Designing a minibinder for a bacterial DUF86 protein

The surface this binder covers on its target, a bacterial DUF86 domain-containing protein, is a mix of helices and loops. It includes a run of glutamates, a patch of glycines and hydrophobic side chains, a pair of arginines and a tyrosine-bearing loop. The binder is a helical protein of 76 residues that meets it mainly through its second and third helices.

Target sequence: MVFREESVIERLKKLEEVLAKLGERARITLEEYQRDTDARWIIERGLELGSSAILDIGNHVLAGAFQISVEEYEQILERLREKGVISPDLHSELRGLGGFRNILVHGYLTLNPDLVYEHYRRALRSFPRFIAEIERWLAQRGT

Starting binder: MERKLTKEEQKEVLKEKDHQDAVFYLVDLADKKGFSFDRTMELINELLNKIKDKKGLSYDELKKIVREVIEKALKQ

A model of the two together, with the target as the first chain:
Amino acid sequence: MVFREESVIERLKKLEEVLAKLGERARITLEEYQRDTDARWIIERGLELGSSAILDIGNHVLAGAFQISVEEYEQILERLREKGVISPDLHSELRGLGGFRNILVHGYLTLNPDLVYEHYRRALRSFPRFIAEIERWLAQRGT
Amino acid sequence: MERKLTKEEQKEVLKEKDHQDAVFYLVDLADKKGFSFDRTMELINELLNKIKDKKGLSYDELKKIVREVIEKALKQ
Repeated sequence: MVFREESVIERLKKLEEVLAKLGERARITLEEYQRDTDARWIIERGLELGSSAILDIGNHVLAGAFQISVEEYEQILERLREKGVISPDLHSELRGLGGFRNILVHGYLTLNPDLVYEHYRRALRSFPRFIAEIERWLAQRGT
Repeated sequence: MERKLTKEEQKEVLKEKDHQDAVFYLVDLADKKGFSFDRTMELINELLNKIKDKKGLSYDELKKIVREVIEKALKQ
């Protein structure tokens, strides 16, 4: 199978757009988050879209560059680390992303705003790192 | 069946990052195994009850507990 860098770049562009929207509210406090239903909807949607994009990029890389297919979201992230696509530190920051995405989609834990806010703060750090580390990995393949 | 933790009890258990990640791992597995929403909520509560008074467990130890919860549920 021929790996198509352009497909990853298109997905990274979508993730960058989501991150830009998430960043617009980066100054929001927990108290403001708890009170502002509109902000919660936007942030939760952005987290869902961003986490889905990360997992999709990971699957695409594993399938196209390594001929690996896995069922569990945790395995996507683990295999990316094992193959050196993402660093151990970034892997640690992204642990549980798939399950968290499913909590957002399905409403497990009756969405605790404090937990979602914590993961929003983590995402503001980890999503840009994911983009940077994927871009670094792509550049290394081109040499 | 484990008693249902209050929201305050859940918040206390979920202060630990590794505990959050373990719950998320359980949700990932439950989705892949086809558990219903209600059943997944019960399994989350079971996990939280098992770990609520524990500190210092490694993430590998927590993952073992998650897998035990899921494996037990698959036999039912």

All structures and outcomes here are computer predictions, with nothing measured at the bench. Each mutant is built on the running best and compared with it, and every mutation is in the binder.

1. F24V+V27P. Both positions lie in helix 2: F24 rests against the target's G96, G99, F100, I103, L115 and H119, and V27 against G99, I103 and Y108. The mutant is a poorer predicted binder. V24 no longer reaches L115 or H119, and P27 loses G99. Reduced packing and a proline that strains the helix could each be responsible.

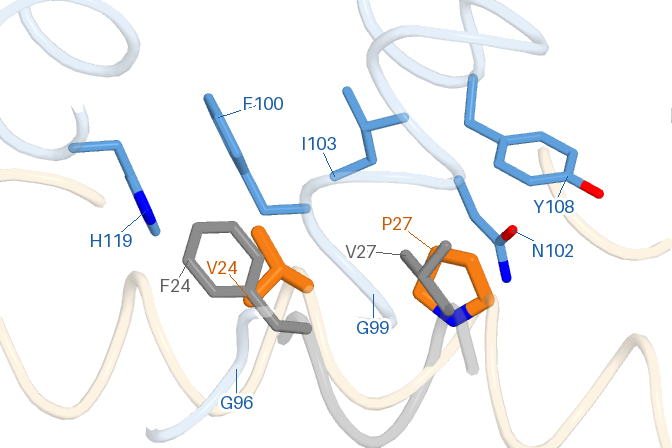
F24V+V27P near the target's G99, F100, I103 and Y108, with old side chains in gray, new ones in orange and target residues in blue. In every panel, a dashed line is a polar contact in that particular model; the text goes by what most predictions agree on, which may be fewer bonds.

2. F37I. In helix 3, F37 lies against the target's H106, G107 and Y108. Computed binding goes up, and this mutant becomes the running best. I37 keeps H106 and Y108 but gives up G107. The contacts alone don't explain the gain, though a compact, branched side chain may fit this loop more comfortably than a ring.

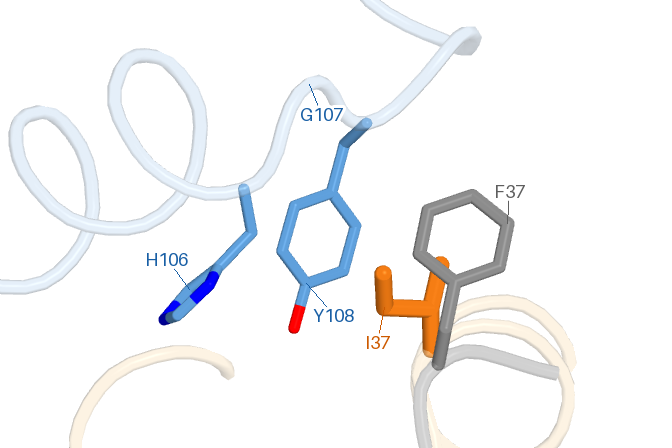
F37I beside the target's H106, G107 and Y108.

3. D31N. D31, in helix 2, hydrogen-bonds to the target's N102. The mutation is predicted to be deleterious. N31 still touches N102, but its hydrogen bond goes to H106. The shape hardly changes, so the loss of the charge or of the bond to N102 is the likely cost.

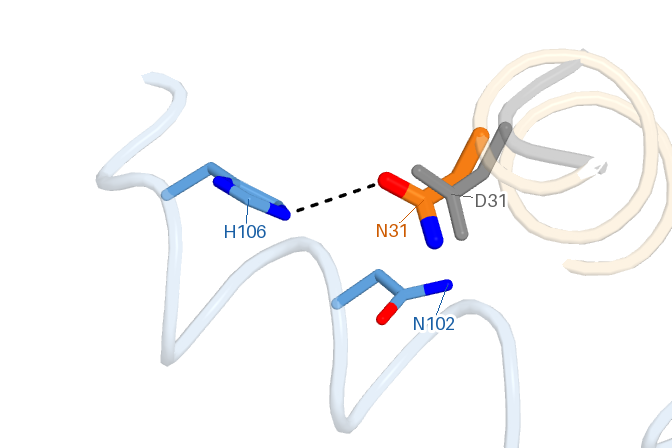
D31N with the target's N102 and H106.

4. K17E. K17, in helix 2, hydrogen-bonds to the backbone of the target's S92 and touches R122, close to the like charges of both R122 and R95. The swap is predicted to be neutral and is not kept. E17 forms a salt bridge with R122 but loses the bond to S92, and the two effects may cancel.

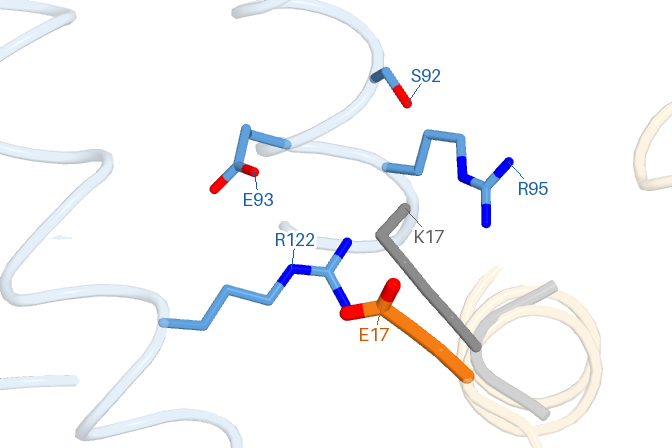
K17E among the target's S92, R95 and R122.

5. D18M+K32Q. Toward opposite ends of helix 2, D18 forms a salt bridge with the target's R95, while K32 lies along E71, E72 and Y73. The modelled interface deteriorates sharply. M18 touches R95 without pairing with its charge, Q32 reaches only E71, and the binder's K17 loses its bond to S92. Each mutation removes a charge that complements the nearby target surface, so either could account for the drop.

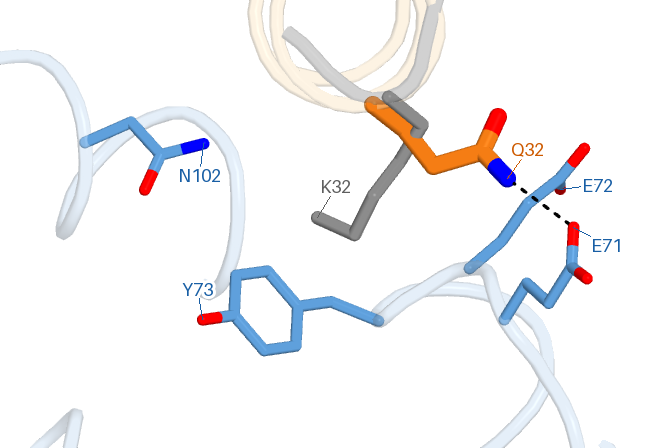
K32Q next to the target's E71, E72 and Y73.

6. D31Y. The aspartate that hydrogen-bonds to the target's N102 now becomes an aromatic residue. This is expected to hurt binding. Y31 leans on N102 and H106 and hydrogen-bonds to the histidine. As with asparagine, a bond to H106 apparently cannot make up for losing the carboxylate and its bond to N102.

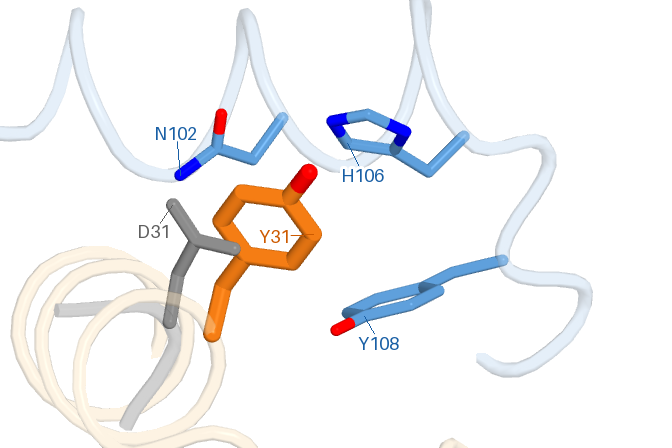
D31Y near the target's N102, H106 and Y108.

7. K17F+D18E. K17 contacts the target's R122 and the S92 backbone, and its neighbour D18 pairs with R95. Computed binding goes down. F17 only grazes E118, and E18, although still acidic, only brushes R95. The salt bridge may depend on aspartate's shorter reach, but the change at position 17 clouds that reading.

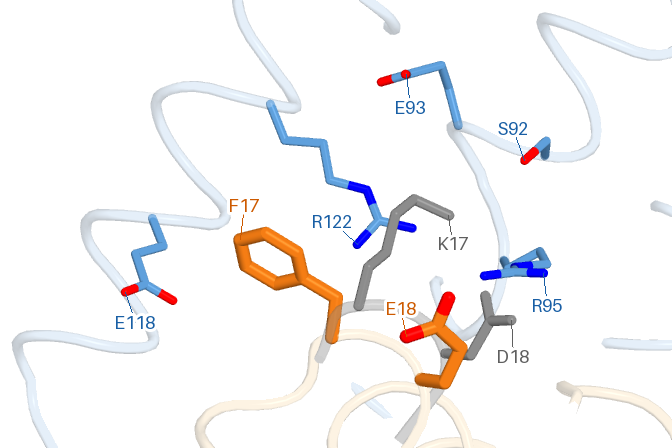
K17F+D18E with the target's S92, R95, E118 and R122.

8. V27A+K63Q. V27 nestles against the target's G99, I103 and Y108, while K63, in helix 4, makes only glancing contact with E74. The result is a much poorer predicted binder. A27 retains just I103, Q63 has no lasting contact with the target, and the binder's Y59 loses a hydrogen bond to E74. Alanine may leave a hydrophobic gap, though the disturbance around E74 could matter too.

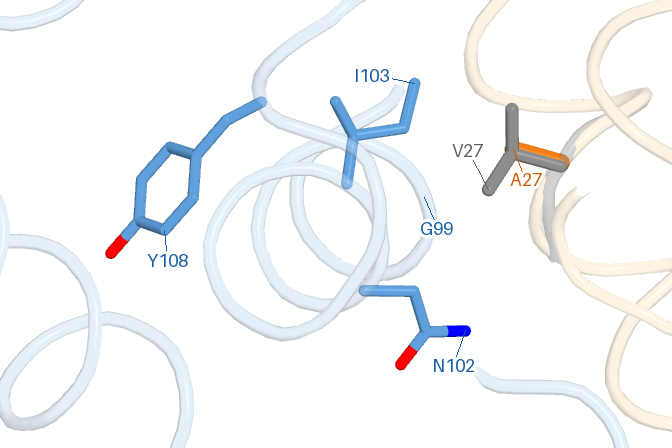
V27A facing the target's G99, I103 and Y108.

9. Y25H+I37W. Y25, in helix 2, rests on the target's E74, and I37 on H106 and Y108. Together the mutations are predicted to be strongly deleterious. H25 keeps little contact with E74, and W37 sits against I103 and H106. The target's Y108 loses contact with binder positions 27, 37 and 40, which suggests that tryptophan crowds this corner, although its effect cannot be separated from that of Y25H.

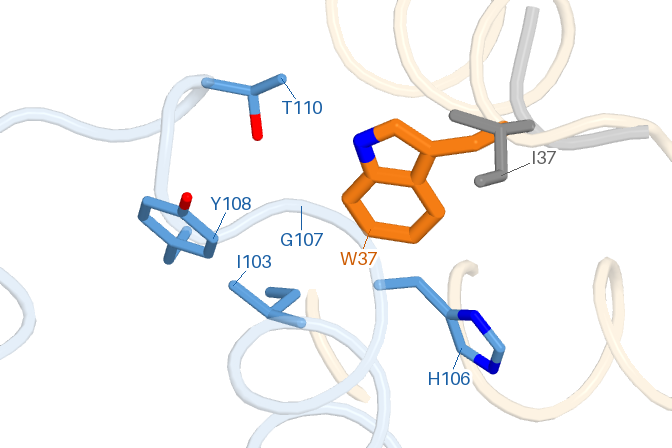
I37W among the target's I103, H106 and Y108.

10. D28H. From helix 2, D28 touches the target's Y73 and hydrogen-bonds to the backbone of Y73 and E74. Computed binding falls steeply. H28 still touches Y73, but the backbone bonds are gone, and a new bond from the binder's D31 to H106 does not compensate. A small carboxylate is well suited to accepting hydrogen bonds from backbone amides, and a histidine ring probably cannot reproduce that geometry.

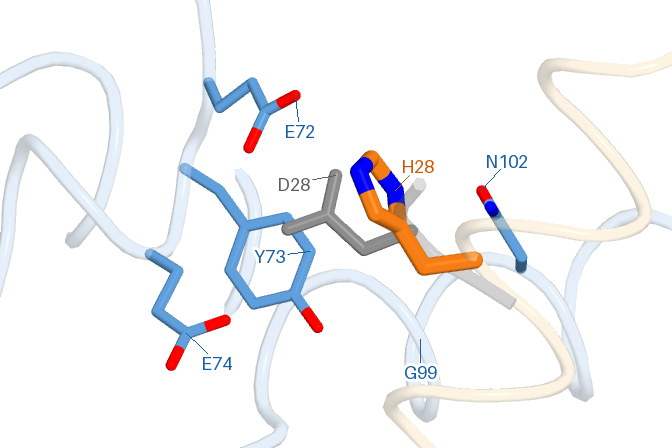
D28H beside the target's E72, Y73 and E74.

11. D18A+L29E. D18 makes the salt bridge to the target's R95, and L29, in helix 2, lies against E72. The pair is expected to hurt binding badly. The binder cannot be placed on the target with any confidence, so there are no new contacts to interpret. Plausibly, removing a salt bridge and putting an acid beside a run of glutamates are both unfavorable.

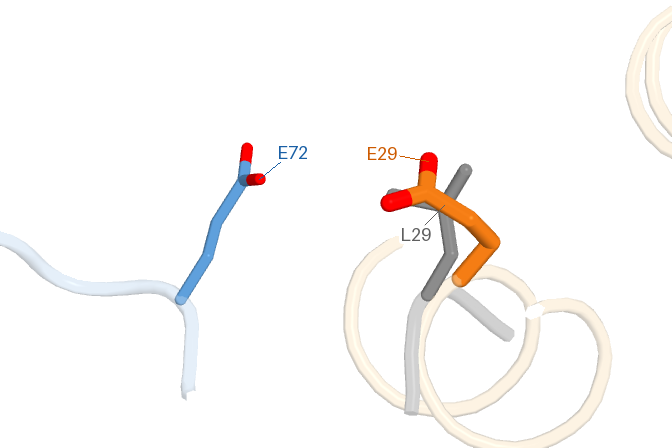
L29E and the target's E72.

12. K17Q+V27R. K17 touches the target's S92 backbone and R122, while V27 sits against G99, I103 and Y108. The modelled interface deteriorates markedly. Q17 keeps only R122, R27 loses G99, and the binder's T40 parts from Y108. A long, charged side chain seems ill suited to this hydrophobic spot. Every replacement of V27 has lost G99, though each came with a second mutation.

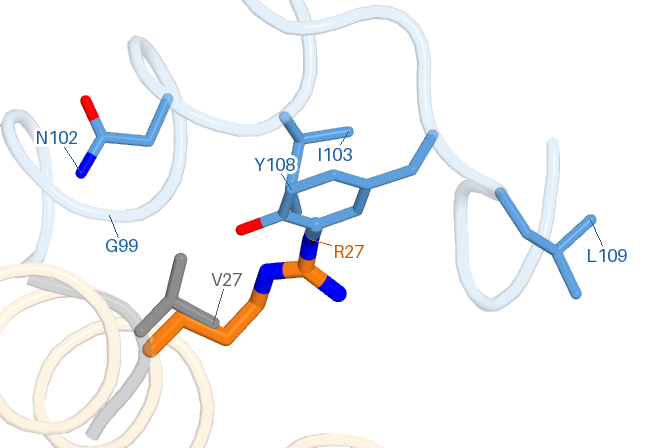
V27R near the target's G99, I103 and Y108.

13. Y25S. The ring of Y25 lies against the target's E74. With serine in its place, the design is a poorer predicted binder. S25 hydrogen-bonds to E74, and the binder's K63 gains a salt bridge to the same residue. These polar contacts appear to be worth less than the tyrosine's packing, which histidine also largely lost.

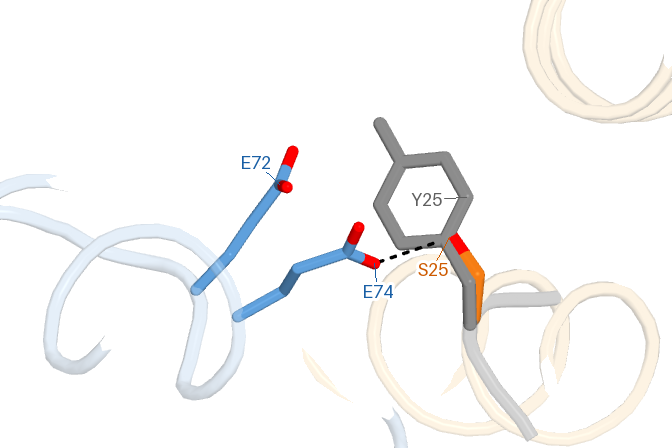
Y25S with the target's E72 and E74.

14. Q20R. Q20, in helix 2, touches the target's L115 and hydrogen-bonds to E118. The change is predicted to be deleterious. R20 stays against L115 but loses the hydrogen bond and forms no salt bridge in its place. An opposite charge nearby seems to be of little use unless the side chain can line up with it.

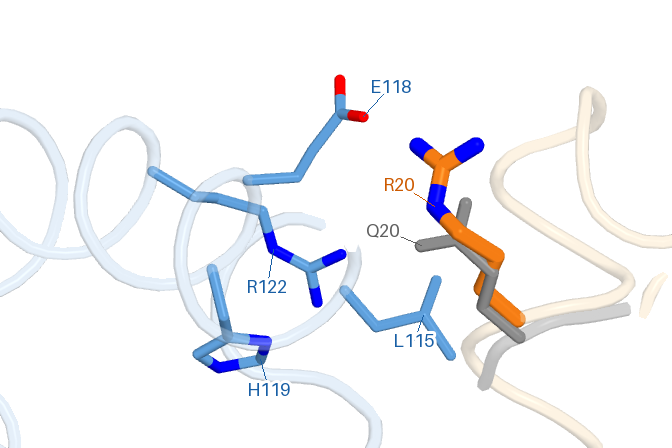
Q20R among the target's L115, E118, H119 and R122.

15. K17E+V23M. K17 sits by the target's S92, R95 and R122, whereas V23, also in helix 2, makes no consistent contact with the target. The modelled interface improves, and both mutations join F37I in the running best. E17 again pairs with R122, and M23 lightly touches L111 and L115. Since K17E was neutral alone, the gain probably comes from V23M or from the combination. Methionine may extend the hydrophobic patch, though such faint contacts are only a partial explanation.

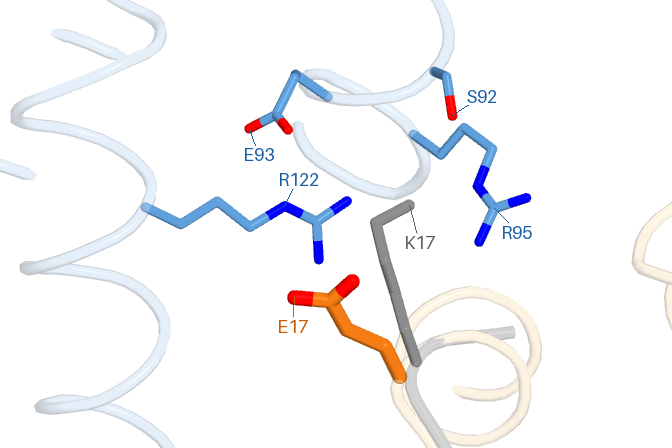
K17E near the target's S92, R95 and R122.

16. D21F+M41E. D21, in helix 2, forms salt bridges with the target's R95 and R122, and M41, in helix 3, touches Y108 and T110. The mutant is a better predicted binder and becomes the running best. F21 trades the salt bridges for packing against E74, R95 and G96. E41 lies against Y108 and L109 and hydrogen-bonds to the L109 backbone, while the binder's Y25 gains a bond to E72. The added packing and the backbone bond may both contribute, but neither mutation is tested alone.

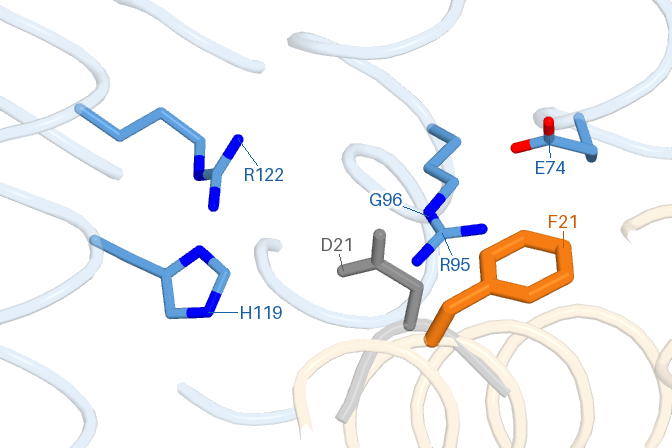
D21F among the target's E74, R95, G96 and R122.

The best design overall carries K17E+D21F+V23M+F37I+M41E. It is a far better predicted binder than the starting design, and its interface is modelled with confidence.

Final binder: MERKLTKEEQKEVLKEEDHQFAMFYLVDLADKKGFSIDRTEELINELLNKIKDKKGLSYDELKKIVREVIEKALKQ

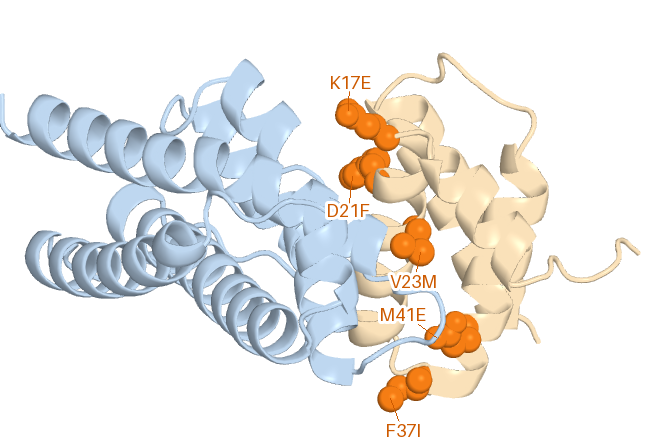
The whole final complex, with the target in pale blue, the binder in pale orange and side chains that differ from the start as orange spheres.

So what does this target want? The predictions favor a hydrophobic centre, with the binder's F24 and V27 covering the target's G99 and I103, and a compact isoleucine at binder position 37 beside the target's H106 and Y108. Around that centre, single mutations support keeping the binder's D28 for the backbone of Y73 and E74, D31 for N102, Q20 for E118 and the ring of Y25 for E74.

With the weaker evidence of paired mutations, the predictions also favor binder residues D18 opposite the target's R95, L29 and K32 along its acidic loop, F21 near G96, M23 near L115 and E41 at the L109 backbone. Position 17 accepts either lysine or glutamate. The changes to avoid are those that accompany poorer computed binding: shrinking the central hydrophobic residues, putting proline or arginine at 27, tryptophan at 37 or an acid at 29, and giving up the aspartates at 18, 28 and 31.